# A nanobody against a Ruegeria histidine kinase

The target is a histidine kinase from Ruegeria, represented by a sequence that may be just one of its domains. The binder is a 123-residue nanobody, numbered sequentially along its chain.

Target sequence: MATENTMTRDQMQSEALVIKSLLNATMALRNAPDPNDEAILLIEMAHQRSAKLNAALDAVNSQPSAT

Starting nanobody: QVQLVESGGGLAKPGGSLRLSCVATGTDLKIFFGGWYRQAPGKDRELVAEIYSYGKANYADSVKGRFTISRDDAKNAVYLQMSDLKSEDTAVYYCNIFIRIPTPGGYYFSAYWGQGTRVTVSS

Co-folded model of the target and the binder:
């Protein structure tokens, strides 16, 4: 209950891959003829997912006696 | 509700070919971008190829020149043509698809993983 983080090591690794995928998609738009709202939304999604991943890592470090 | 159906895996010999398919089904959905990942036993999942809006693609170095990713937006599908297969290509392959979800005033993206399809390359 104190740690509502449900991410396992494998889930965190998959999350890191999703974040990289979002940033790669953003970089692909760099060469588009008309940069658009999609780049902003991709960055926002990557930022939110990165914040969640960081919180999951903090929860691992905060666990009593296990760390 | 969105479902990803992966197909095309199986057994191949070195130098052979396979074509993986990932079809997104559901009501009122459009694929924004997607790709294929793979996970060999005892290894972390890794990118194989991605295809973005406007048709650009990105490949892992280990598959460049051998694999080709493509998409069919009418079928909501992403494909991976694998050629010149090698034993190191043996893995479970997963598609990862980002779908555009409409909202009042805009849209957001939602990401989905397939269940995986096994590819085995052995002599």
């Amino acid at each position: 209950m104190a740690t509502e983080n449900t991410m396992t090591r494998d889930q965190m690794q998959s999350e890191a891959l999703v974040i990289k995928s979002l940033l790669n998609a953003t970089m692909a738009l760099r060469n588009a003829p008309d940069p658009n709202d999609e780049a902003i939304l991709l960055i926002e999604m990557a930022h939110q997912r990165s914040a969640k991943l960081n919180a999951a890592l903090d929860a691992v470090n905060s666990q009593p006696s296990a760390t | 509700q969105v479902q990803l159906v992966e197909s095309g895996g199986g057994l191949a010999k070195p130098g052979g070919s396979l074509r993986l398919s990932c079809v997104a089904t559901g009501t009122d959905l459009k694929i924004f971008f997607g790709g294929w990942y793979r996970q060999a036993p005892g290894k972390d999942r890794e990118l194989v190829a991605e295809i973005y809006s406007y048709g650009k693609a990105n490949y892992a170095d280990s598959v460049k020149g051998r694999f080709t990713i493509s998409r069919d937006d009418a079928k909501n599908a992403v494909y991976l043509q694998m050629s010149d297969l090698k034993s190191e290509d043996t893995a479970v392959y997963y598609c990862n698809i980002f779908i555009r979800i409409p909202t009042p005033g805009g849209y957001y993206f939602s990401a989905y993983w397939g269940q995986g399809t096994r590819v085995t390359v052995s002599s």

The site is mostly helical. Target residues Leu17, Val18, Leu22, Ala25, Leu29, Leu41, Leu42 and Met45 offer a nonpolar surface, interrupted by Ser21 and Asn24 and bordered by Arg9, Glu38 and a loop containing Ala32 and Pro33.

All structures here are computed, and every verdict on binding comes from a prediction, not a measurement. Each round changes the parent, meaning the best design so far, and is compared with it.

Round 1. Tyr107Phe and Phe109Asn alter CDR3, where Tyr107 rests on target Leu41 and Phe109 covers Leu41, Leu42 and Met45. The variant is predicted to bind about as tightly as the parent, which is kept. Phe107 only grazes Leu41, and Asn109 retains just Met45. Binder Phe33 picks up Leu42, perhaps offsetting the lost nonpolar contact.

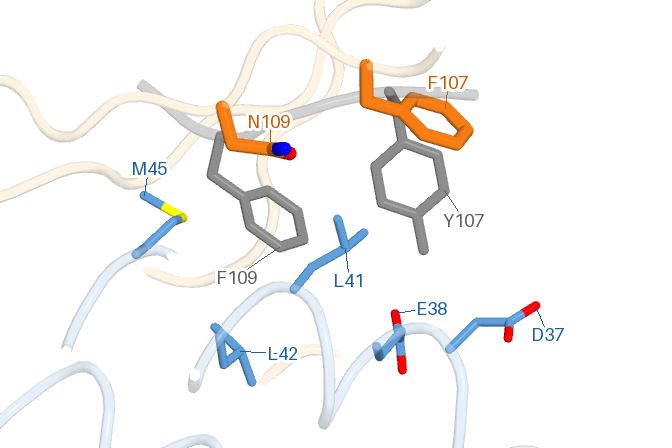
Phe109Asn and Tyr107Phe near target Glu38, Leu41, Leu42 and Met45, with old side chains gray, new ones orange and target residues blue. Here and below, any dashes link polar atoms that lie close in one sampled model; the text follows the consensus of the predictions, so the two can differ.

Round 2. Ser53Pro replaces a CDR2 residue that brushes target Leu29 and Glu38, while Phe98His replaces a CDR3 ring lying on Val18, Ser21, Leu22 and Met45. The pair is predicted to improve binding, and the variant becomes the parent. Pro53 settles against Leu29, and His98 keeps Leu22 while hydrogen-bonding to Ser21. Proline may supply nonpolar surface and stiffen the loop, but the contributions of the two replacements cannot be separated.

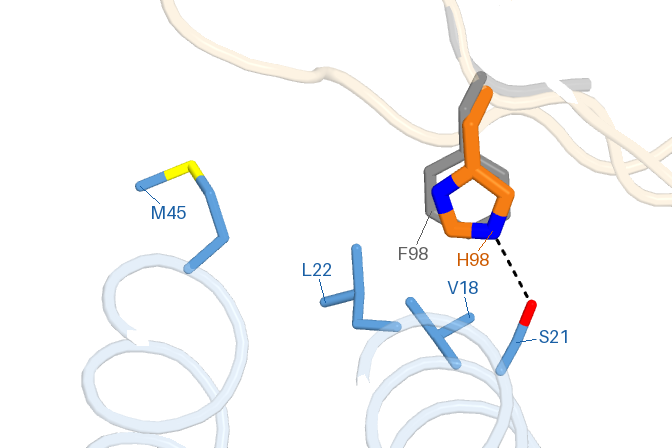
Phe98His beside target Val18, Ser21, Leu22 and Met45.

Round 3. Phe33Trp, Tyr52Ser and Lys56Leu are combined. Phe33 in CDR1 spans target Ser21, Leu22, Ala25 and Leu42; in CDR2, Tyr52 covers Asn24, Ala25 and Ala28, and Lys56 skims Ala28 and Asn31. In the model, the combination hurts binding severely and is dropped. No reliable pose emerges. Tryptophan may crowd the helix while serine leaves it uncovered, though neither is tested alone.

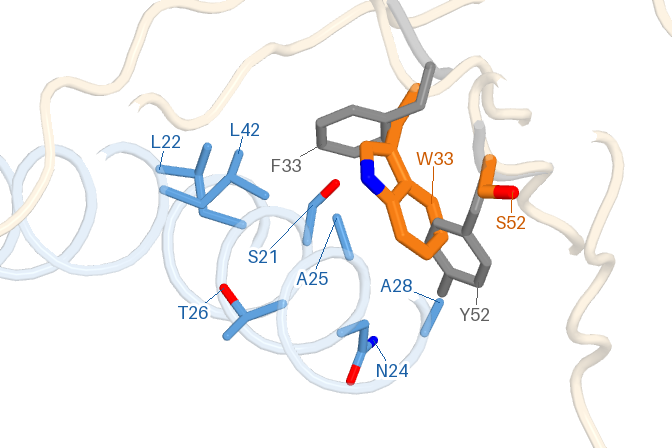
Phe33Trp and Tyr52Ser, laid onto the parent's pose, near target Ser21, Leu22, Asn24, Ala25, Ala28 and Leu42.

Round 4. Tyr54Arg and Lys56Tyr change CDR2, where Tyr54 lies against target Leu29 and Ala32 and Lys56 makes only glancing contact. Our model suggests that they hinder recognition, so the parent stays. Arg54 touches Pro33 instead, Tyr56 hardly reaches Ala28, and binder Glu50 loses its hydrogen bond to Ser21. A flexible, charged side chain may suit this nonpolar patch poorly.

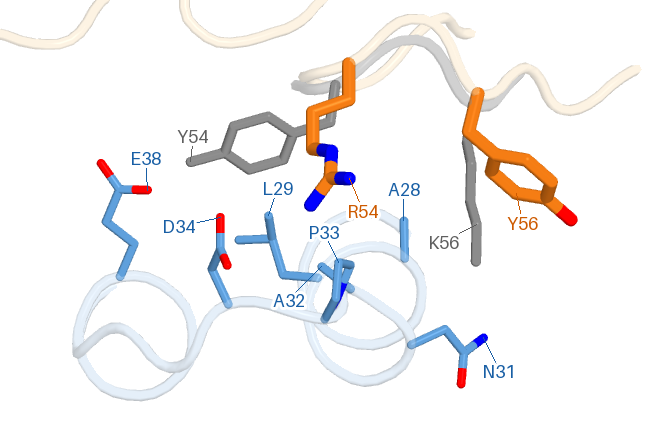
Tyr54Arg and Lys56Tyr near target Ala28, Leu29, Ala32 and Pro33.

Round 5. His98Phe removes the imidazole that bonds to target Ser21 and touches Leu22, and Phe109Ile removes the ring over Leu41, Leu42 and Met45. The result is computed to be about as tight a binder as the parent and is not adopted. Phe98 contacts Val18, Ser21 and Leu22, while Ile109 holds Leu41 and Met45. The histidine's hydrogen bond appears exchangeable for nonpolar packing.

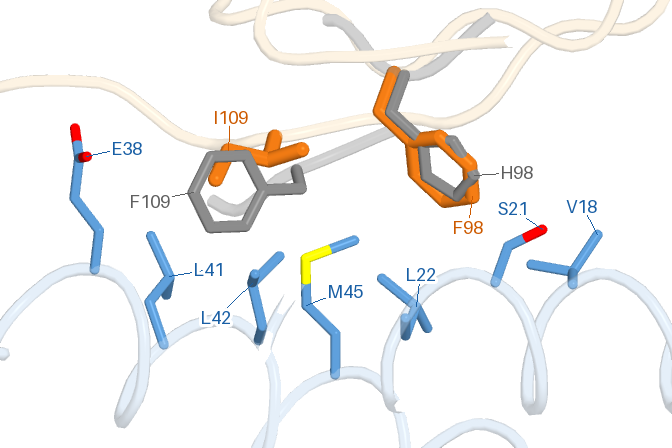
His98Phe and Phe109Ile with target Val18, Ser21, Leu22, Leu41, Leu42 and Met45.

Round 6. Glu50Arg replaces the CDR2 carboxylate that hydrogen-bonds to target Ser21, and Asn96His enlarges a CDR3 residue just within reach of Val18 and Ser21. Together they are expected to impair binding greatly, and both are discarded. The model cannot place the variant with confidence. Arginine cannot accept the serine's hydrogen bond, and the added bulk may obstruct the helix.

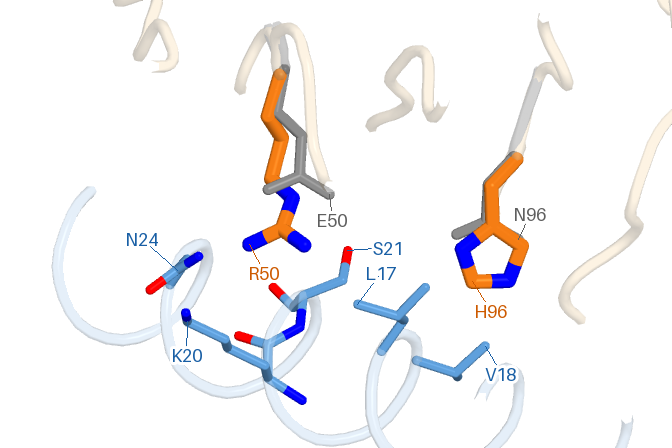
Glu50Arg and Asn96His, laid onto the parent's pose, near target Leu17, Val18, Lys20, Ser21 and Asn24.

Round 7. Tyr54Trp and Tyr107Trp enlarge the rings that meet target Leu29 and Ala32, and Leu41, respectively. Evaluated computationally, they hurt binding and are left behind. Trp54 lies on Ala28 and Leu29, binder Pro53 loses Leu29, and Trp107 finds no lasting contact. The larger rings seem to displace existing packing more than extend it.

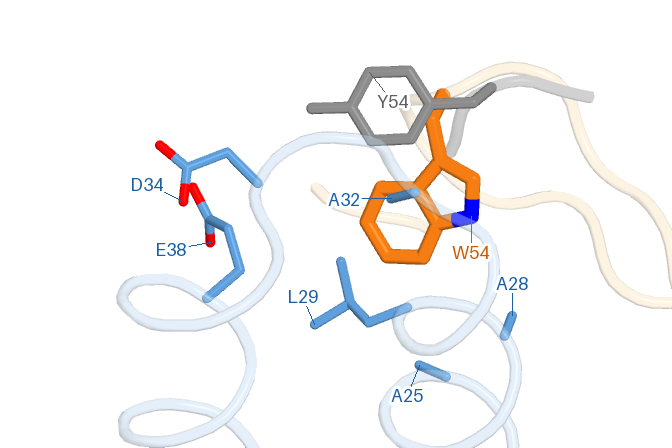
Tyr54Trp near target Ala28, Leu29 and Ala32.

Round 8. Phe32Trp changes a CDR1 ring resting on target Glu38 and Leu42, and Lys56Arg changes the lysine near Ala28 and Asn31. Our model suggests little effect on recognition, and the parent stands. Trp32 adds Met45 and a hydrogen bond to Glu38, and Arg56 leans on Ala28. However, binder Tyr107 loses Leu41 and Phe109 loses Leu42, so gains and losses may cancel.

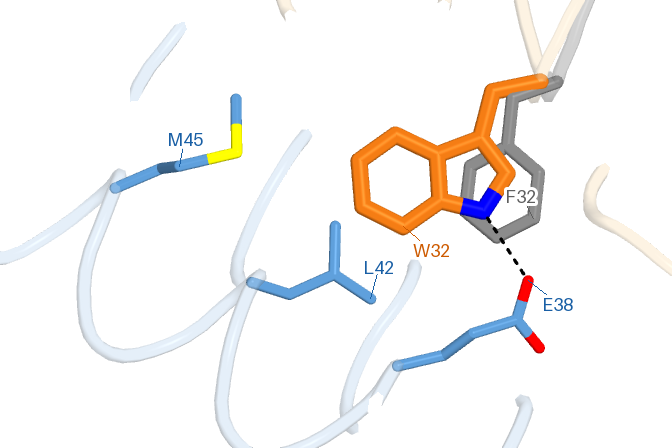
Phe32Trp beside target Glu38, Leu42 and Met45.

Round 9. Phe109Ile, at the ring covering target Leu41, Leu42 and Met45, is paired with Ala111Met, at a CDR3 residue scarcely touching Val18 and Arg49. The variant is a tighter predicted binder and becomes the parent. Ile109 keeps Met45, and Met111 reaches Val18. Binder Tyr107 gains a hydrogen bond to Glu38 and Tyr54 gains Pro33, while His98 loses its Ser21 bond and Trp113 loses Ser14 and Leu17. The benefit may come from this broader resettling as much as from either side chain.

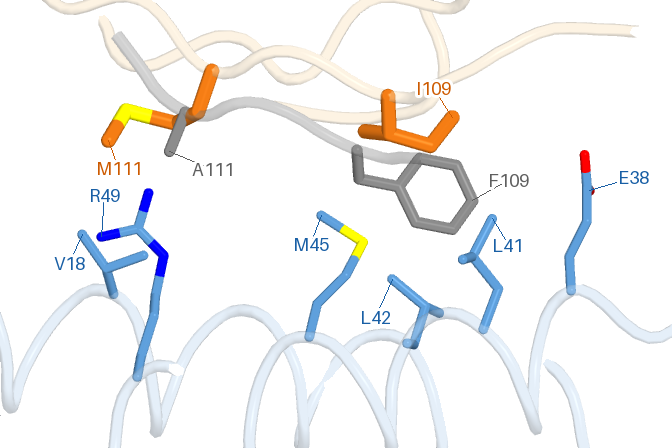
Phe109Ile and Ala111Met with target Val18, Leu41, Leu42, Met45 and Arg49.

Round 10. Phe32Val, Tyr52Asn and Tyr54Arg remove rings from target Glu38 and Leu42, from Asn24, Ala25 and Ala28, and from Leu29, Ala32 and Pro33, respectively. They are predicted to impair binding sharply and are rejected. The pose shifts: Val32 meets Leu41 and Met45, Asn52 grazes Glu38, and Arg54 forms a salt bridge with Glu38. Binder Asp44 and Arg100 lose their bridges to Arg9 and Glu38, suggesting that the rings help hold the nanobody in register.

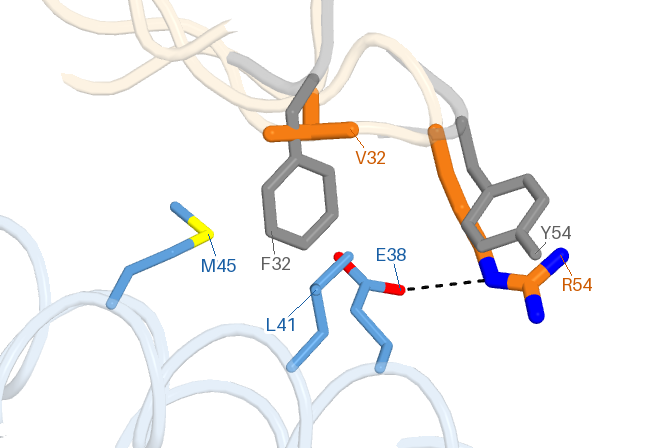
Tyr54Arg and Phe32Val near target Glu38, Leu41 and Met45, with the parent laid onto the new pose.

Round 11. Ile31Leu changes a CDR1 residue with no lasting target contact, and Tyr52Phe takes the hydroxyl off the ring over target Asn24, Ala25 and Ala28. The pair neither helps nor hurts modelled binding appreciably, so the parent remains. Leu31 stays clear, Phe52 preserves the packing, and binder Glu50 moves its hydrogen bond from Ser21 to Asn24. The hydroxyl appears dispensable.

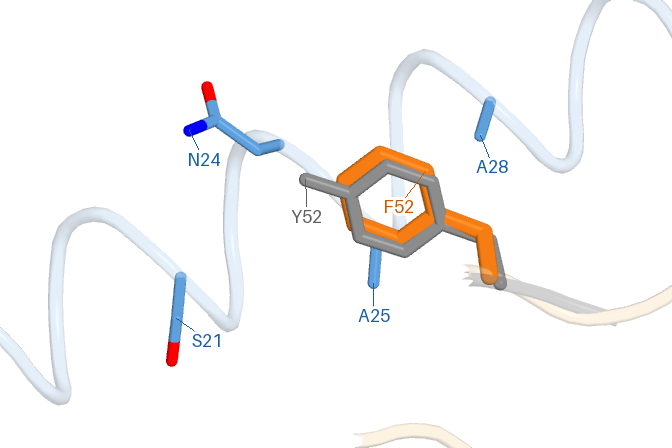
Tyr52Phe beside target Ser21, Asn24, Ala25 and Ala28.

Round 12. Tyr52Phe returns with Tyr54Gly and His98Phe. Tyr52 covers target Asn24, Ala25 and Ala28; Tyr54 touches Leu29, Ala32 and Pro33 and bonds to the Pro33 backbone; His98 touches Leu22. Our model suggests that the set hinders recognition, and it is not kept. Phe52 holds its place and Phe98 adds Val18 and Met45, but Gly54 makes no steady contact. Binder Phe33 and Glu50 also lose Ser21, with Glu50 turning to Asn24. These losses together may outweigh the new packing.

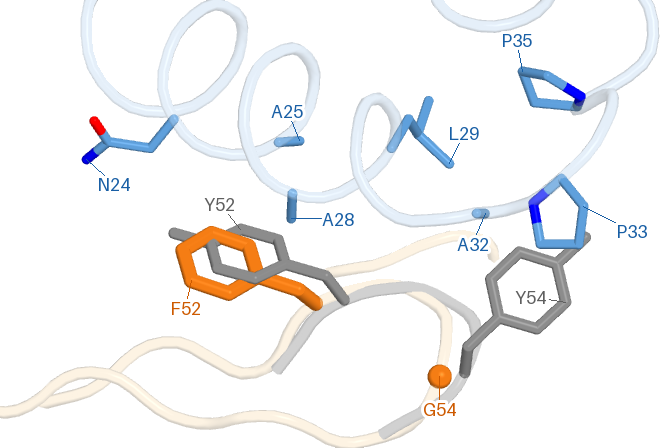
Tyr52Phe and Tyr54Gly near target Asn24, Ala25, Ala28, Leu29, Ala32 and Pro33.

Round 13. Tyr54Leu replaces the ring at target Leu29, Ala32 and Pro33, and Asn96Tyr replaces the small residue near Ser21. The variant is predicted to be a far looser binder and is dropped. Leu54 retains only Ala32, and Tyr96 still barely reaches Ser21, although binder Tyr37 gains a bond to the Leu17 backbone. Leucine cannot make the Pro33 hydrogen bond, but the contacts do not fully explain so large a fall.

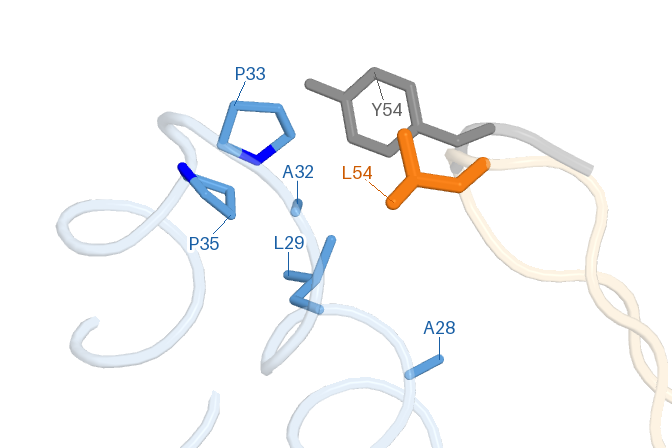
Tyr54Leu near target Leu29, Ala32 and Pro33.

Round 14. Glu50Asn shortens and neutralizes the partner of target Ser21, while Tyr54Leu again removes the ring at Leu29, Ala32 and Pro33. The pair is expected to impair binding greatly, and the parent is retained. Asn50 only brushes Ser21, which bonds to binder Tyr37 instead. Leu54 and binder Pro53 shift toward Glu38, and Tyr52 loses Asn24. With both hydrogen bonds gone, CDR2 seems to slip.

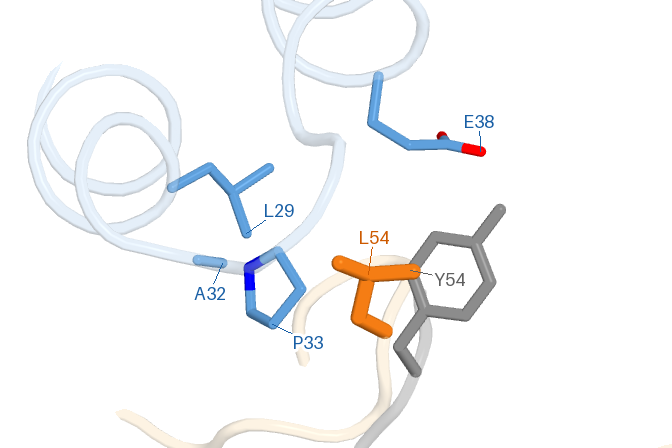
Tyr54Leu with target Leu29, Ala32, Pro33 and Glu38, the parent laid onto the new pose.

Round 15. Phe33Leu shrinks the residue spanning target Ser21, Leu22, Ala25 and Leu42, and Asn96Asp puts a charge near Ser21. In the prediction they hurt binding severely, and neither is carried forward. No dependable pose is found. Lost ring packing, a poorly solvated carboxylate, or both could be responsible.

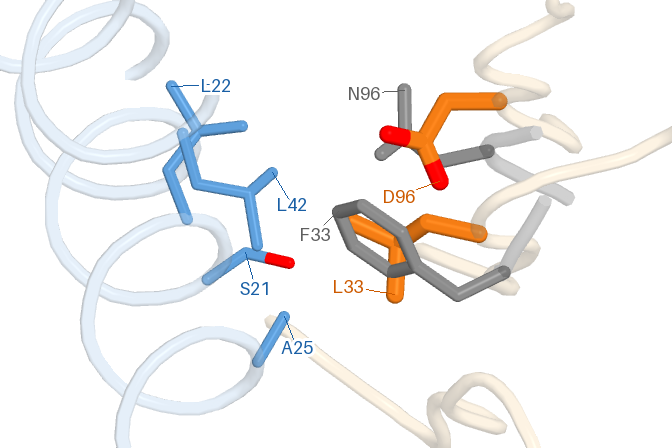
Phe33Leu and Asn96Asp with target Ser21, Leu22, Ala25 and Leu42.

Round 16. Lys30Ser, Phe32Leu and His98Phe are combined. Lys30 in CDR1 has no stable target contact, Phe32 lies on target Glu38 and Leu42, and His98 touches Leu22. Our model suggests that they enhance recognition, making this the new parent. Ser30 stays free, Leu32 keeps Leu42, and Phe98 covers Val18, Leu22 and Met45, though binder Tyr54 loses Leu29. Phenylalanine plausibly suits this nonpolar patch, but His98Phe brought no net gain in rounds 5 and 12, so the credit belongs to the combination.

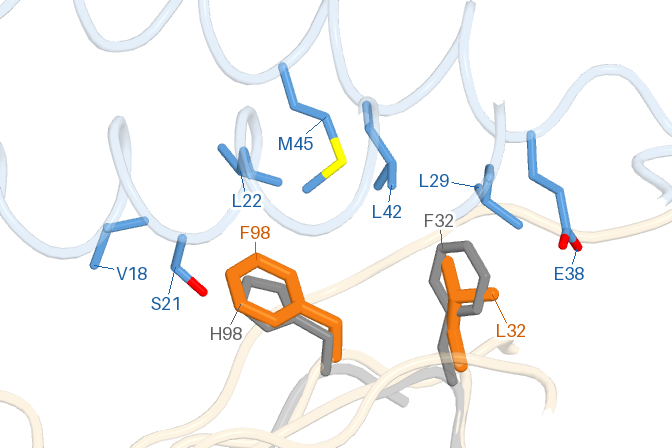
His98Phe and Phe32Leu with target Val18, Leu22, Glu38, Leu42 and Met45.

Round 17. Leu32Phe restores the ring at target Leu42, and Tyr54Leu replaces the residue touching Ala32 and bonding to Pro33. The result is a looser predicted binder, so the parent stays. Phe32 regains Glu38 and binder Tyr107 regains Leu41, while Leu54 keeps only Ala32. Either the lost Pro33 contact or the reversal at position 32 could account for the decline.

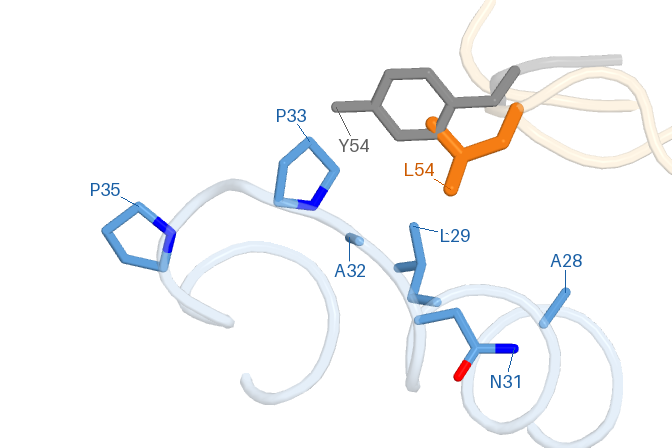
Tyr54Leu near target Ala28, Leu29, Ala32 and Pro33.

Round 18. Tyr52Phe, Tyr54Gly and Met111Gly alter the residues on target Asn24, Ala25 and Ala28, on Ala32 and Pro33, and on Val18, respectively. They are predicted to make little difference to binding and are not adopted. Phe52 keeps its contacts, while both glycines lose theirs. Binder Ile109 gains Leu42, and Glu50 again trades Ser21 for Asn24. The contacts do not explain this tolerance, which shows that neither Tyr54 nor Met111 is indispensable in the model.

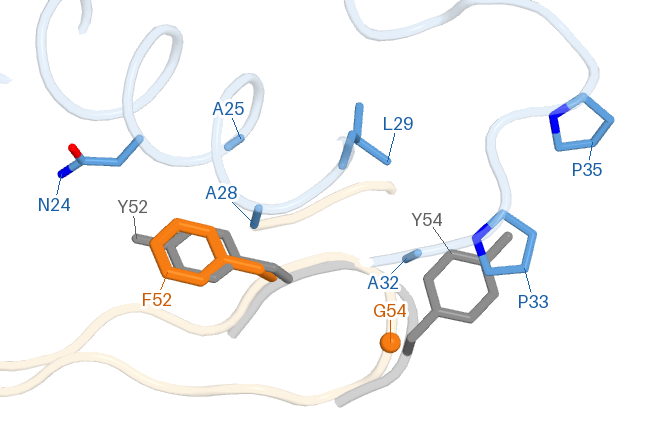
Tyr52Phe and Tyr54Gly beside target Asn24, Ala25, Ala28, Ala32 and Pro33.

Round 19. Phe33Leu and Tyr52Leu replace the rings over target Ser21, Leu22, Ala25 and Leu42 and over Asn24, Ala25 and Ala28. They hurt computed binding badly and are discarded. Leu52 preserves its partners, but Leu33 keeps only Ala25, and new contacts from binder Glu50, Pro53 and Tyr54 do not compensate. The lost reach at position 33 is the likelier cause, although it is not isolated.

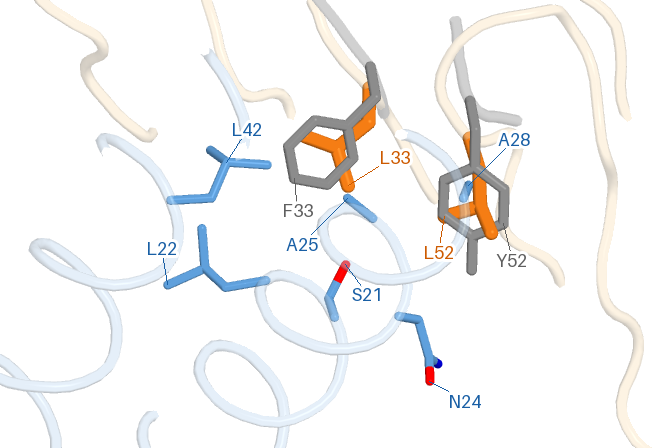
Tyr52Leu and Phe33Leu with target Ser21, Leu22, Asn24, Ala25, Ala28 and Leu42.

The best design is that of round 16, which carries Lys30Ser, Phe32Leu, Ser53Pro, Phe109Ile and Ala111Met, with position 98 back at phenylalanine. It has a confidently modelled interface and is predicted to bind far better than the starting nanobody.

Final nanobody: QVQLVESGGGLAKPGGSLRLSCVATGTDLSILFGGWYRQAPGKDRELVAEIYPYGKANYADSVKGRFTISRDDAKNAVYLQMSDLKSEDTAVYYCNIFIRIPTPGGYYISMYWGQGTRVTVSS

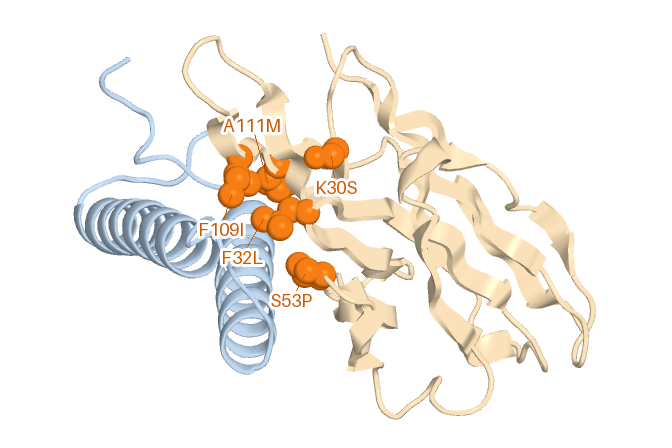
The final complex, with the target pale blue, the binder pale orange and side chains that differ from the start as orange spheres.

Against this target, the predictions favor a core of moderately sized aromatic rings: binder Phe33 across target Ser21, Leu22, Ala25 and Leu42, tyrosine or phenylalanine at 52 over Asn24, Ala25 and Ala28, and Phe98 on Val18, Leu22 and Met45, where histidine is also tolerated. Around these, the best design sets nonaromatic, nonpolar side chains: Leu32 on target Leu42, Pro53 on Leu29, Ile109 on Leu41 and Met45, and Met111 on Val18. Tyrosine is the preferred residue at 54, reaching the target's Pro33 backbone, although glycine passes in one combination.

The favored polar contacts are binder Glu50 with target Ser21 or Asn24, Arg100 and Tyr107 with Glu38, and Asp44 with Arg9. Framework Tyr37, Arg45 and Trp113 complete the interface along target Gln13, Leu17 and Val18.

The predictions argue against replacing binder Phe33, Glu50 or Asn96, or removing the ring at 52. Every such variant fares far worse, though always with another replacement present. Arginine, leucine and tryptophan at 54 likewise appear only in variants predicted to be weaker, and extra bulk or a new salt bridge seems of little use when it unseats the existing packing.